Biochemist: The target is a DUF5071 domain-containing protein from Gammaproteobacteria: MEEAQTAAPQKAGICWIQEAQWPRLLDIAEDHDLLESTWEEWRAKTEEMIEVFATRQIFIDRVEVDVEELLAWCNEKGKPVNASSRAEYVTAKMMAQKALPSAD

The starting nanobody, numbered sequentially, is: EVQLVESGGGLVQPGGSLRLSCAASGSIDRINAAAWYRQAPGKGRELVAGIDSDGDTNYADSVKGRFTISRDNAKNTLYLQMNSLRPEDTAVYYCAFFFRLSSTDVSLIYWGQGTLVTVSS

Backbone model:
């Protein structure tokens, strides 16, 4: 059967930074001007976004990221730390997760 | 909306080869990575091979040297060349594409429906 498979995203991940590391992220990120100045502001906005996406059946996991590991990964790839590279890093971590659930 | 079409599964004898394909359609110019997973009966889904946007690959230890992942970016098609197949490779194989959502740092996962590979005499 070669009917096109319906592929709807049911899972997603976002780069989740612990409060203690927020100042370090702002220090290394090239997009620091686009990031919230406090972790609490970022957390609140991000959790609201997660809830909005859940109403659209897109379930965003909080993928914990160590800021120094992120920086090292970006340096090895020759990339600045920004939203694009954070999404790429989150992708790498999600891909390595053993128990990714089925899309159905 | 993204649609995935998997093909290439089937029955093959031990030592044989198969090539799986997974074609993605829709607006997919934001692909961060693609991967093949497999799930044997009664087991969890496991990563077989992945390829990221830079072309860097990784493989499960159980398939290194036997399987090769590749991607044709012009056709948005993911391939898995499976050589020296063993009965332990019997599973439903799933492709997965990882997309960046707009300009955010969110990564979305799109799954295929799966294709059965049976390695048996």
């Amino acid at each position: 059967m070669e009917e096109a498979q319906t592929a709807a995203p049911q899972k997603a991940g976002i780069c989740w930074i612990q409060e203690a590391q927020w100042p370090r992220l702002l220090d290394i990120a090239e997009d620091h001007d686009l990031l919230e100045s406090t972790w609490e502001e970022w957390r609140a906005k991000t959790e609201e976004m997660i809830e909005v996406f859940a109403t659209r059946q897109i379930f965003i996991d909080r993928v914990e990221v160590d800021v120094e590991e992120l920086l090292a990964w970006c340096n090895e790839k020759g990339k600045p730390v920004n939203a694009s590279s954070r999404a790429e890093y989150v992708t790498a971590k999600m891909m390595a997760q053993k128990a990714l659930p089925s899309a159905d | 909306e993204v649609q995935l079409v998997e093909s290439g599964g089937g029955l093959v004898q031990p030592g044989g080869s198969l090539r799986l394909s997974c074609a993605a359609s829709g607006s997919i110019d934001r692909i961060n990575a693609a991967a093949w997973y497999r799930q044997a009966p009664g087991k969890g889904r496991e990563l077989v091979a992945g390829i990221d946007s830079d072309g860097d690959t990784n493989y499960a230890d159980s398939v290194k040297g036997r399987f090769t992942i590749s991607r044709d970016n012009a056709k948005n098609t993911l391939y898995l060349q499976m050589n020296s197949l063993r009965p332990e490779d019997t599973a439903v194989y799933y492709c997965a594409f990882f997309f960046r959502l707009s300009s955010t740092d969110v990564s979305l996962i799109y799954w295929g429906q799966g294709t059965l590979v049976t390695v048996s005499s």

Structural biologist: All structures and binding changes here are computed predictions, unconfirmed by measurement.

Biochemist: The first trial mutates the binder with N32E+D56T+I109R. On the target, N32 touches E88 and T91, D56 pairs with K77, and I109 packs against K11 and M94. Is predicted binding firmer than for the reference, our starting design?

Structural biologist: No, less firm. E32 sits near the target's like-charged E88, T56 loses the salt bridge, and R109 gives up hydrophobic packing. Each could contribute.

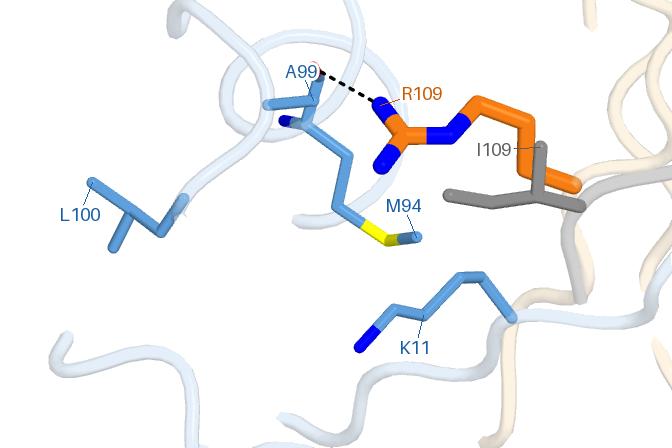
I109R near target K11 and M94, with old side chains gray, new ones orange and target residues blue. Throughout, dashed lines are the polar contacts of just the one model drawn; the text follows the consensus of the predictions, so the two can differ.

Biochemist: Next is R30Y+S107P. R30 has no stable partner; S107 hydrogen-bonds to target T91 and G13's backbone. Is this variant predicted to bind less well?

Structural biologist: Yes, predicted binding is weaker. Y30 finds no partner either. P107 packs against target G13 and V90 but loses T91, and may constrain CDR3 awkwardly.

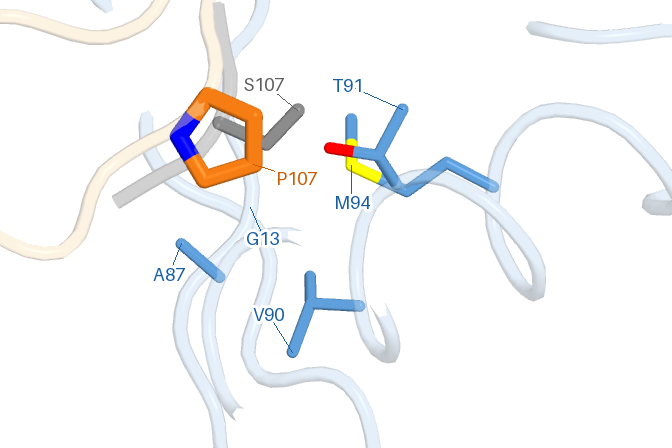
S107P near target G13, V90 and T91.

Biochemist: S107D+Y110F changes that serine and a tyrosine lying along target A7, A8 and P9. Is affinity predicted to fall?

Structural biologist: Yes, sharply. F110 contacts target A7 and Q10. D107 keeps the hydrogen bonds, but its charge may be costly in largely nonpolar surroundings.

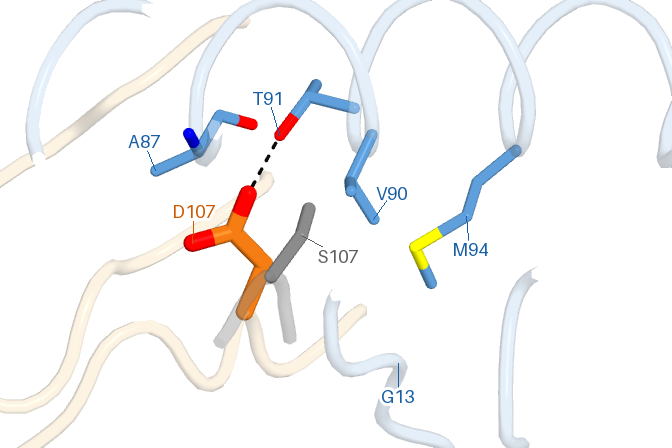
S107D near target G13, T91 and M94.

Biochemist: Binder D52 pairs with target K77, D105 pairs with R86, and L108 grazes A12 and I58. With D52R+D105S+L108N, is modelled binding tightened or loosened?

Structural biologist: Loosened considerably. N108 hydrogen-bonds to target Q10, but both salt bridges vanish, and R52 probably repels K77.

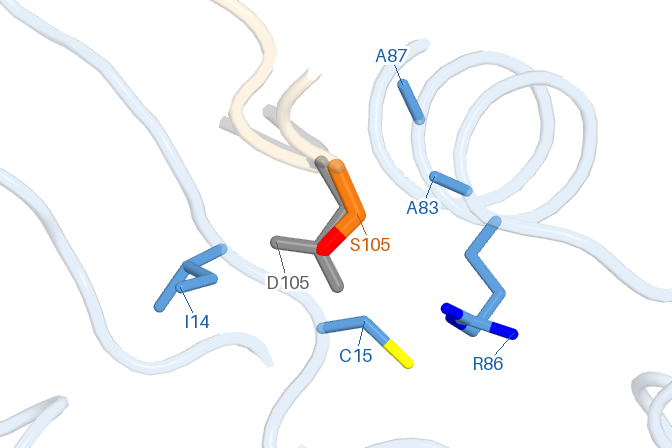
D105S near target A83 and R86.

Biochemist: Binder S53 hydrogen-bonds to target E88, and L101 rests against target F53. Does S53V+L101V weaken or strengthen predicted binding?

Structural biologist: It strengthens it, making this the reference. V101 keeps its partner, while V53 only brushes target K79 and E88. The contacts don't explain the gain.

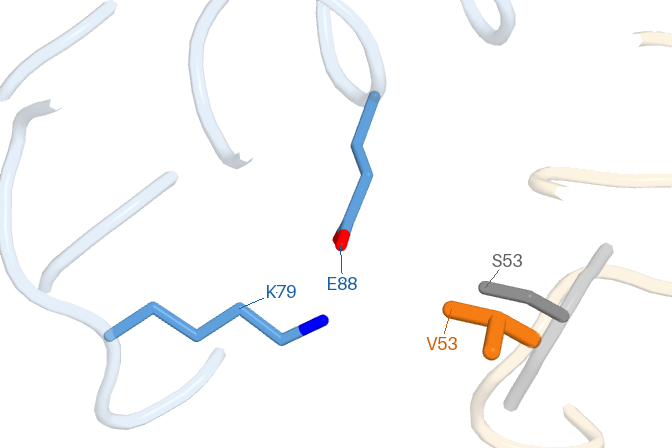
S53V near target K79 and E88.

Biochemist: D52N+D105G replaces the partners of target K77 and R86. I'm curious whether the modelled grip is firmer.

Structural biologist: No, far less firm. Both salt bridges go, the binder shifts, and its D54 also loses K77. Losing these charges may unsettle the docking.

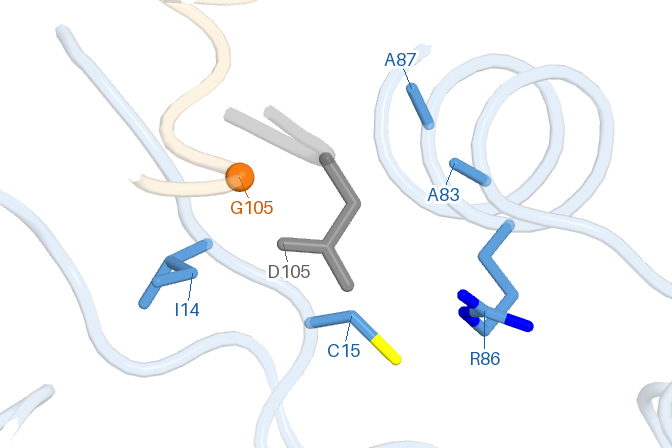
D105G near target I14, A83 and R86.

Biochemist: In N32W+D105L+S107D, the original asparagine and serine bond to target T91, and the aspartate to R86. Is the predicted binding poorer?

Structural biologist: Yes, much poorer. The binder moves, W32 finds no lasting contact, L105 keeps only target A83, and D107 loses the G13 backbone bond. The damage may be shared.

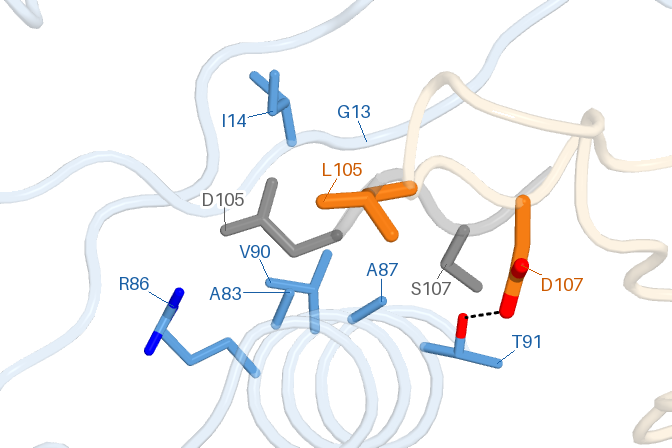
S107D and D105L near target G13, A83, R86 and T91.

Biochemist: Binder D56 pairs with target K77, I109 touches K11 and M94, and Y110 now touches Q10. Does D56N+I109D+Y110F lose predicted affinity?

Structural biologist: Yes, it does. F110 keeps Q10, and D109 gains a salt bridge with target K98. Losing the K11 backbone bond and the K77 bridges from binder positions 54 and 56 may outweigh that.

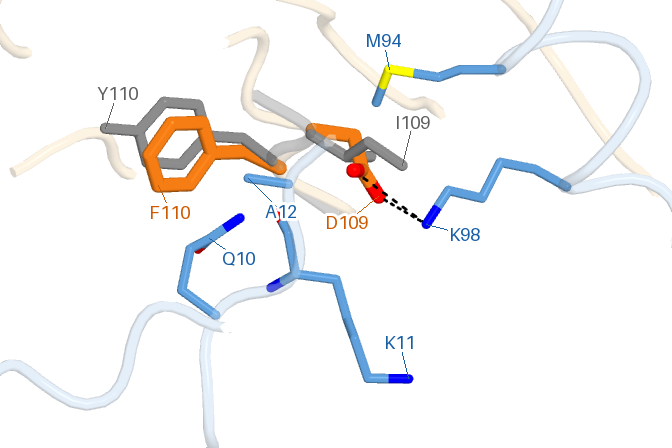
I109D and Y110F near target Q10, K11 and K98.

Biochemist: Binder D52 and D54 pair with target K77, D54 also with K79, and S107 bonds to G13 and T91. With D52E+D54G+S107R, is computed binding tighter or looser?

Structural biologist: Much looser. E52 retains K77, but G54 loses both lysines. R107 places a long, charged side chain against target A87 and M94, probably a poor match.

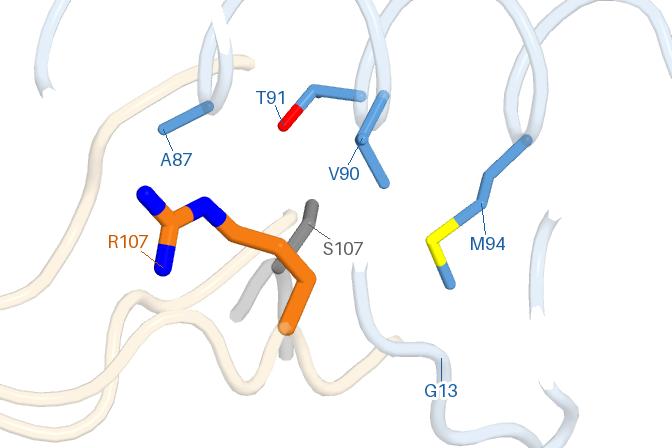
S107R near target A87, T91 and M94.

Biochemist: Binder A34 has no consistent contact, D105 pairs with target R86, and S107 bonds to G13 and T91. Does A34S+D105G+S107V weaken or strengthen modelled binding?

Structural biologist: It strengthens it, giving a new reference. S34 and G105 only graze the target. V107 keeps the G13 backbone bond and packs against A87 and M94, plausibly suiting that nonpolar patch, though its effect isn't isolated. The R86 bridge appears dispensable here.

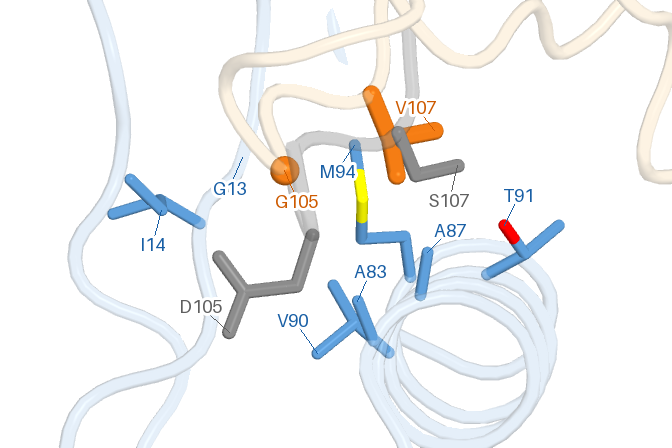
S107V and D105G near target G13, A87 and M94.

Biochemist: V106 packs against target M49, F53 and I60, while V107 and I109 make backbone bonds to G13 and K11. Is V106S+V107P+I109F predicted to hold more firmly?

Structural biologist: No, far less firmly. No reliable binding arrangement emerges, so new contacts can't be read. Serine removes a hydrophobic side chain, and proline may disrupt pairing with the target's strand.

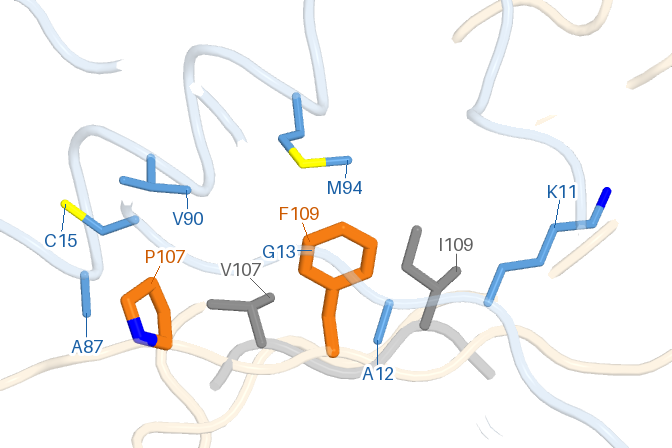
V107P and I109F near target K11, G13 and M94.

Biochemist: N32 bonds to target A87 and T91, while S34 skims M95 and G105 skims G13 and I14. Is N32I+S34D+G105T expected to bind less well?

Structural biologist: No, comparable binding is predicted, and the reference stays. I32 trades hydrogen bonds for packing, D34 stays peripheral, and T105 bonds to target C15's backbone. Gains and losses may cancel.

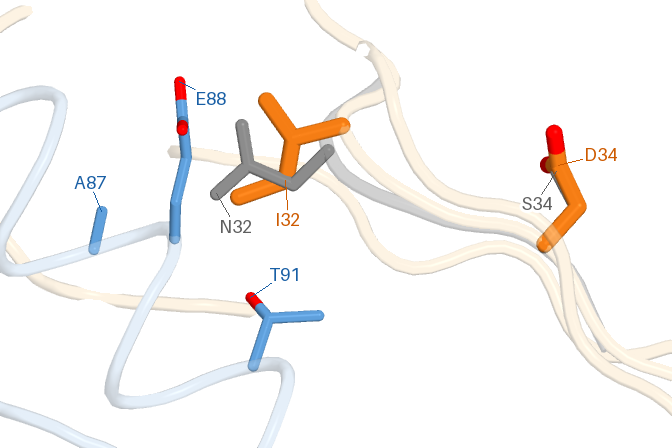
N32I and S34D near target A87, E88 and T91.

Biochemist: R100 lies against target A83, S84 and A87, L108 against P9, and I109 against M94, with a backbone bond to K11. Does R100E+L108F+I109E lose computed affinity?

Structural biologist: No, it gains predicted affinity and becomes the reference. E100 keeps only A87. F108 packs among target Q10, A12, F53 and I58, and E109 pairs with K98 while retaining the K11 bond. Aromatic packing and charge pairing probably both help.

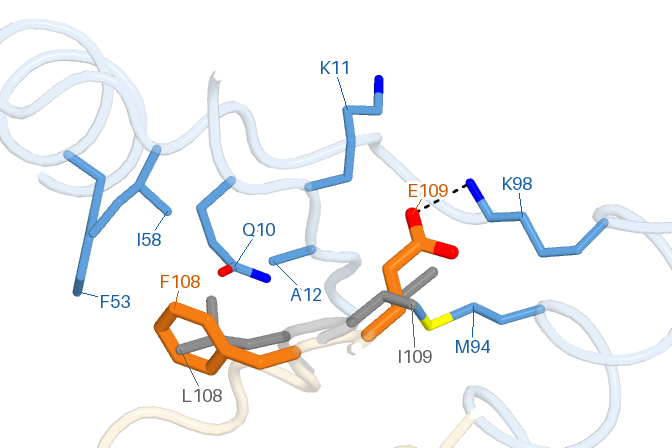
I109E and L108F near target K11, F53, I58 and K98.

Biochemist: D52 pairs with target K77, V106 touches M49 and I60, and V107 touches A87 and M94. With D52W+V106L+V107F, does predicted binding tighten or loosen?

Structural biologist: It loosens greatly, although all three pack more extensively. Binder positions 52 and 54 both lose K77, and the extra bulk apparently cannot compensate.

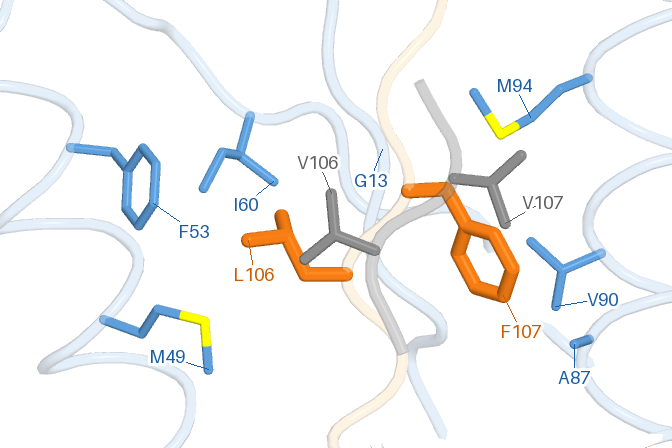
V107F and V106L near target M49, F53, V90 and M94.

Biochemist: Binder A33 grazes target T91 and M95, V53 touches E88, and F98 covers T91, M94, M95 and K98. Does A33G+V53W+F98L weaken or strengthen computed binding?

Structural biologist: It weakens it. G33 and W53 keep the same partners, but the binder shifts and L98 loses target K98. Leucine may cover that helix less well.

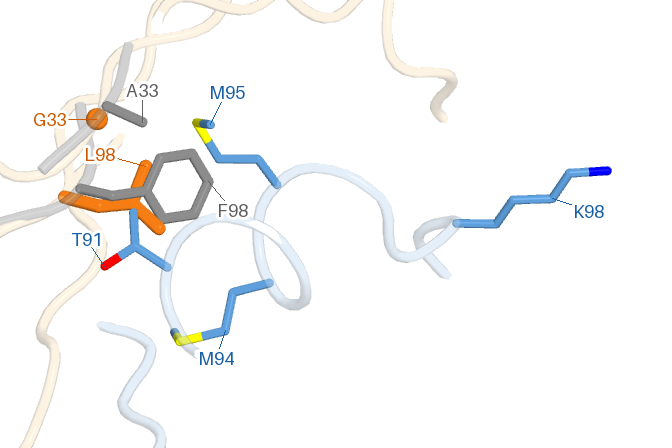
F98L and A33G near target T91, M95 and K98.

Biochemist: V107 touches target A87 and M94, F108 reaches F53 and I58, and E109 pairs with K98. Does V107N+F108L+E109L give a firmer hold in the model?

Structural biologist: No, a less firm one. Backbone pairing survives and N107 bonds to target T91, but L108 misses F53 and I58, and L109 cannot form the salt bridge. Those losses are the likely cause.

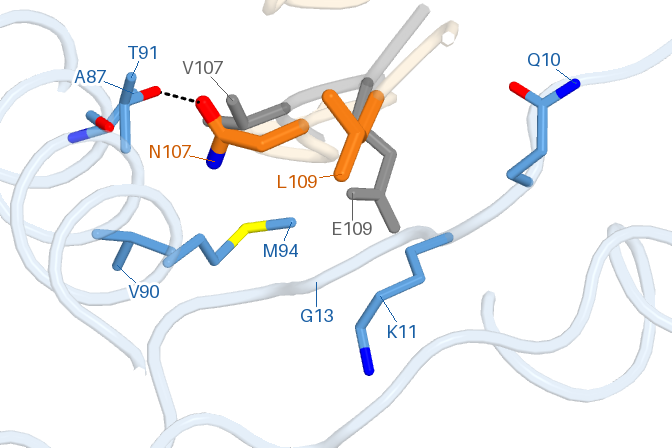
V107N and E109L near target K11, G13 and T91.

Biochemist: Binder D54 and D56 pair with target K77, D54 also with K79, and V106 touches M49 and I60. Would you expect D54H+D56W+V106Y to bind less well?

Structural biologist: Yes, it is predicted to bind more weakly. Y106 adds target I14 and F53, and H54 bonds to K79 and E88, but W56 has no stable partner. K77 loses all its salt bridges, even D52's, which probably dominates.

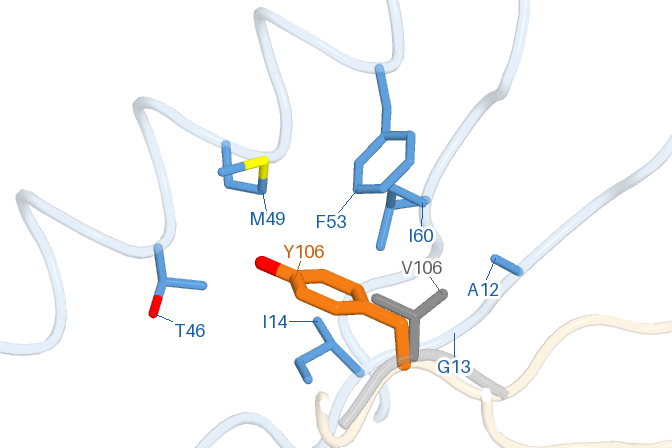
V106Y near target I14, M49, F53 and I60.

Biochemist: Binder V53 rests on target E88, and S103 makes no lasting contact. Does V53S+S103P lose predicted affinity?

Structural biologist: No, predicted affinity is about preserved, and the reference stays. S53 only brushes E88 and P103 has no steady partner, suggesting that neither position contributes much here.

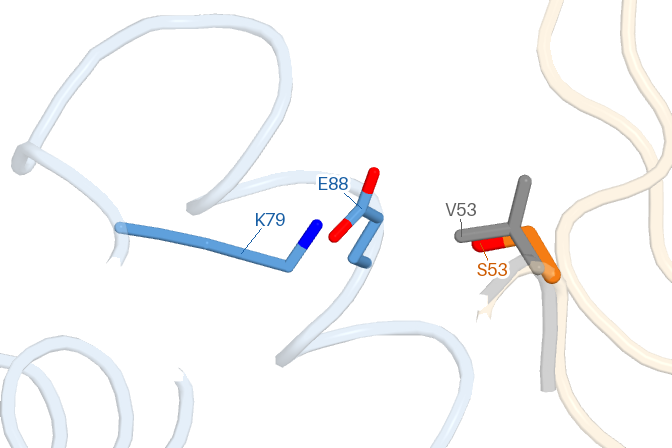
V53S near target K79 and E88.

Biochemist: Which design is best overall?

Structural biologist: The one carrying A34S+S53V+R100E+L101V+D105G+S107V+L108F+I109E, predicted to bind far better than the start, with a confidently modelled interface: EVQLVESGGGLVQPGGSLRLSCAASGSIDRINASAWYRQAPGKGRELVAGIDVDGDTNYADSVKGRFTISRDNAKNTLYLQMNSLRPEDTAVYYCAFFFEVSSTGVVFEYWGQGTLVTVSS

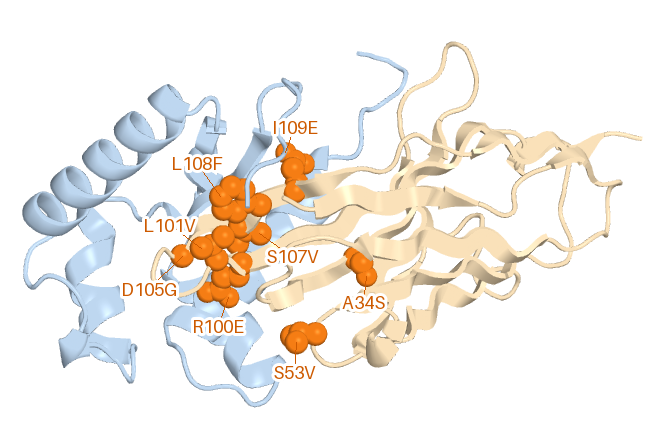
The final complex, with the target pale blue, the binder pale orange and changed side chains as orange spheres.

Biochemist: What does this target want from a binder?

Structural biologist: The predictions favor a CDR3 that pairs its backbone with the target's Q10 to G13 strand. Along it, they favor a hydrophobic residue at binder position 106 against M49 and I60, a compact nonpolar one at 107 against A87 and M94, an aromatic at 108 against F53 and I58, and glutamate at 109 facing K98.

They also favor keeping binder F98 over the target's T91 to K98 helix, supported by framework Y37, R45 and W111, and the acidic CDR2 cluster of D52, D54 and D56 around target K77, with D54 reaching K79. Binder positions 34, 53, 103 and 105 look more forgiving.

Since mutations come in groups, these preferences are inferences. The predictions argue against stripping CDR2's negative charge, placing proline, charge or bulk at 107, and trading the K77 salt bridges for extra packing.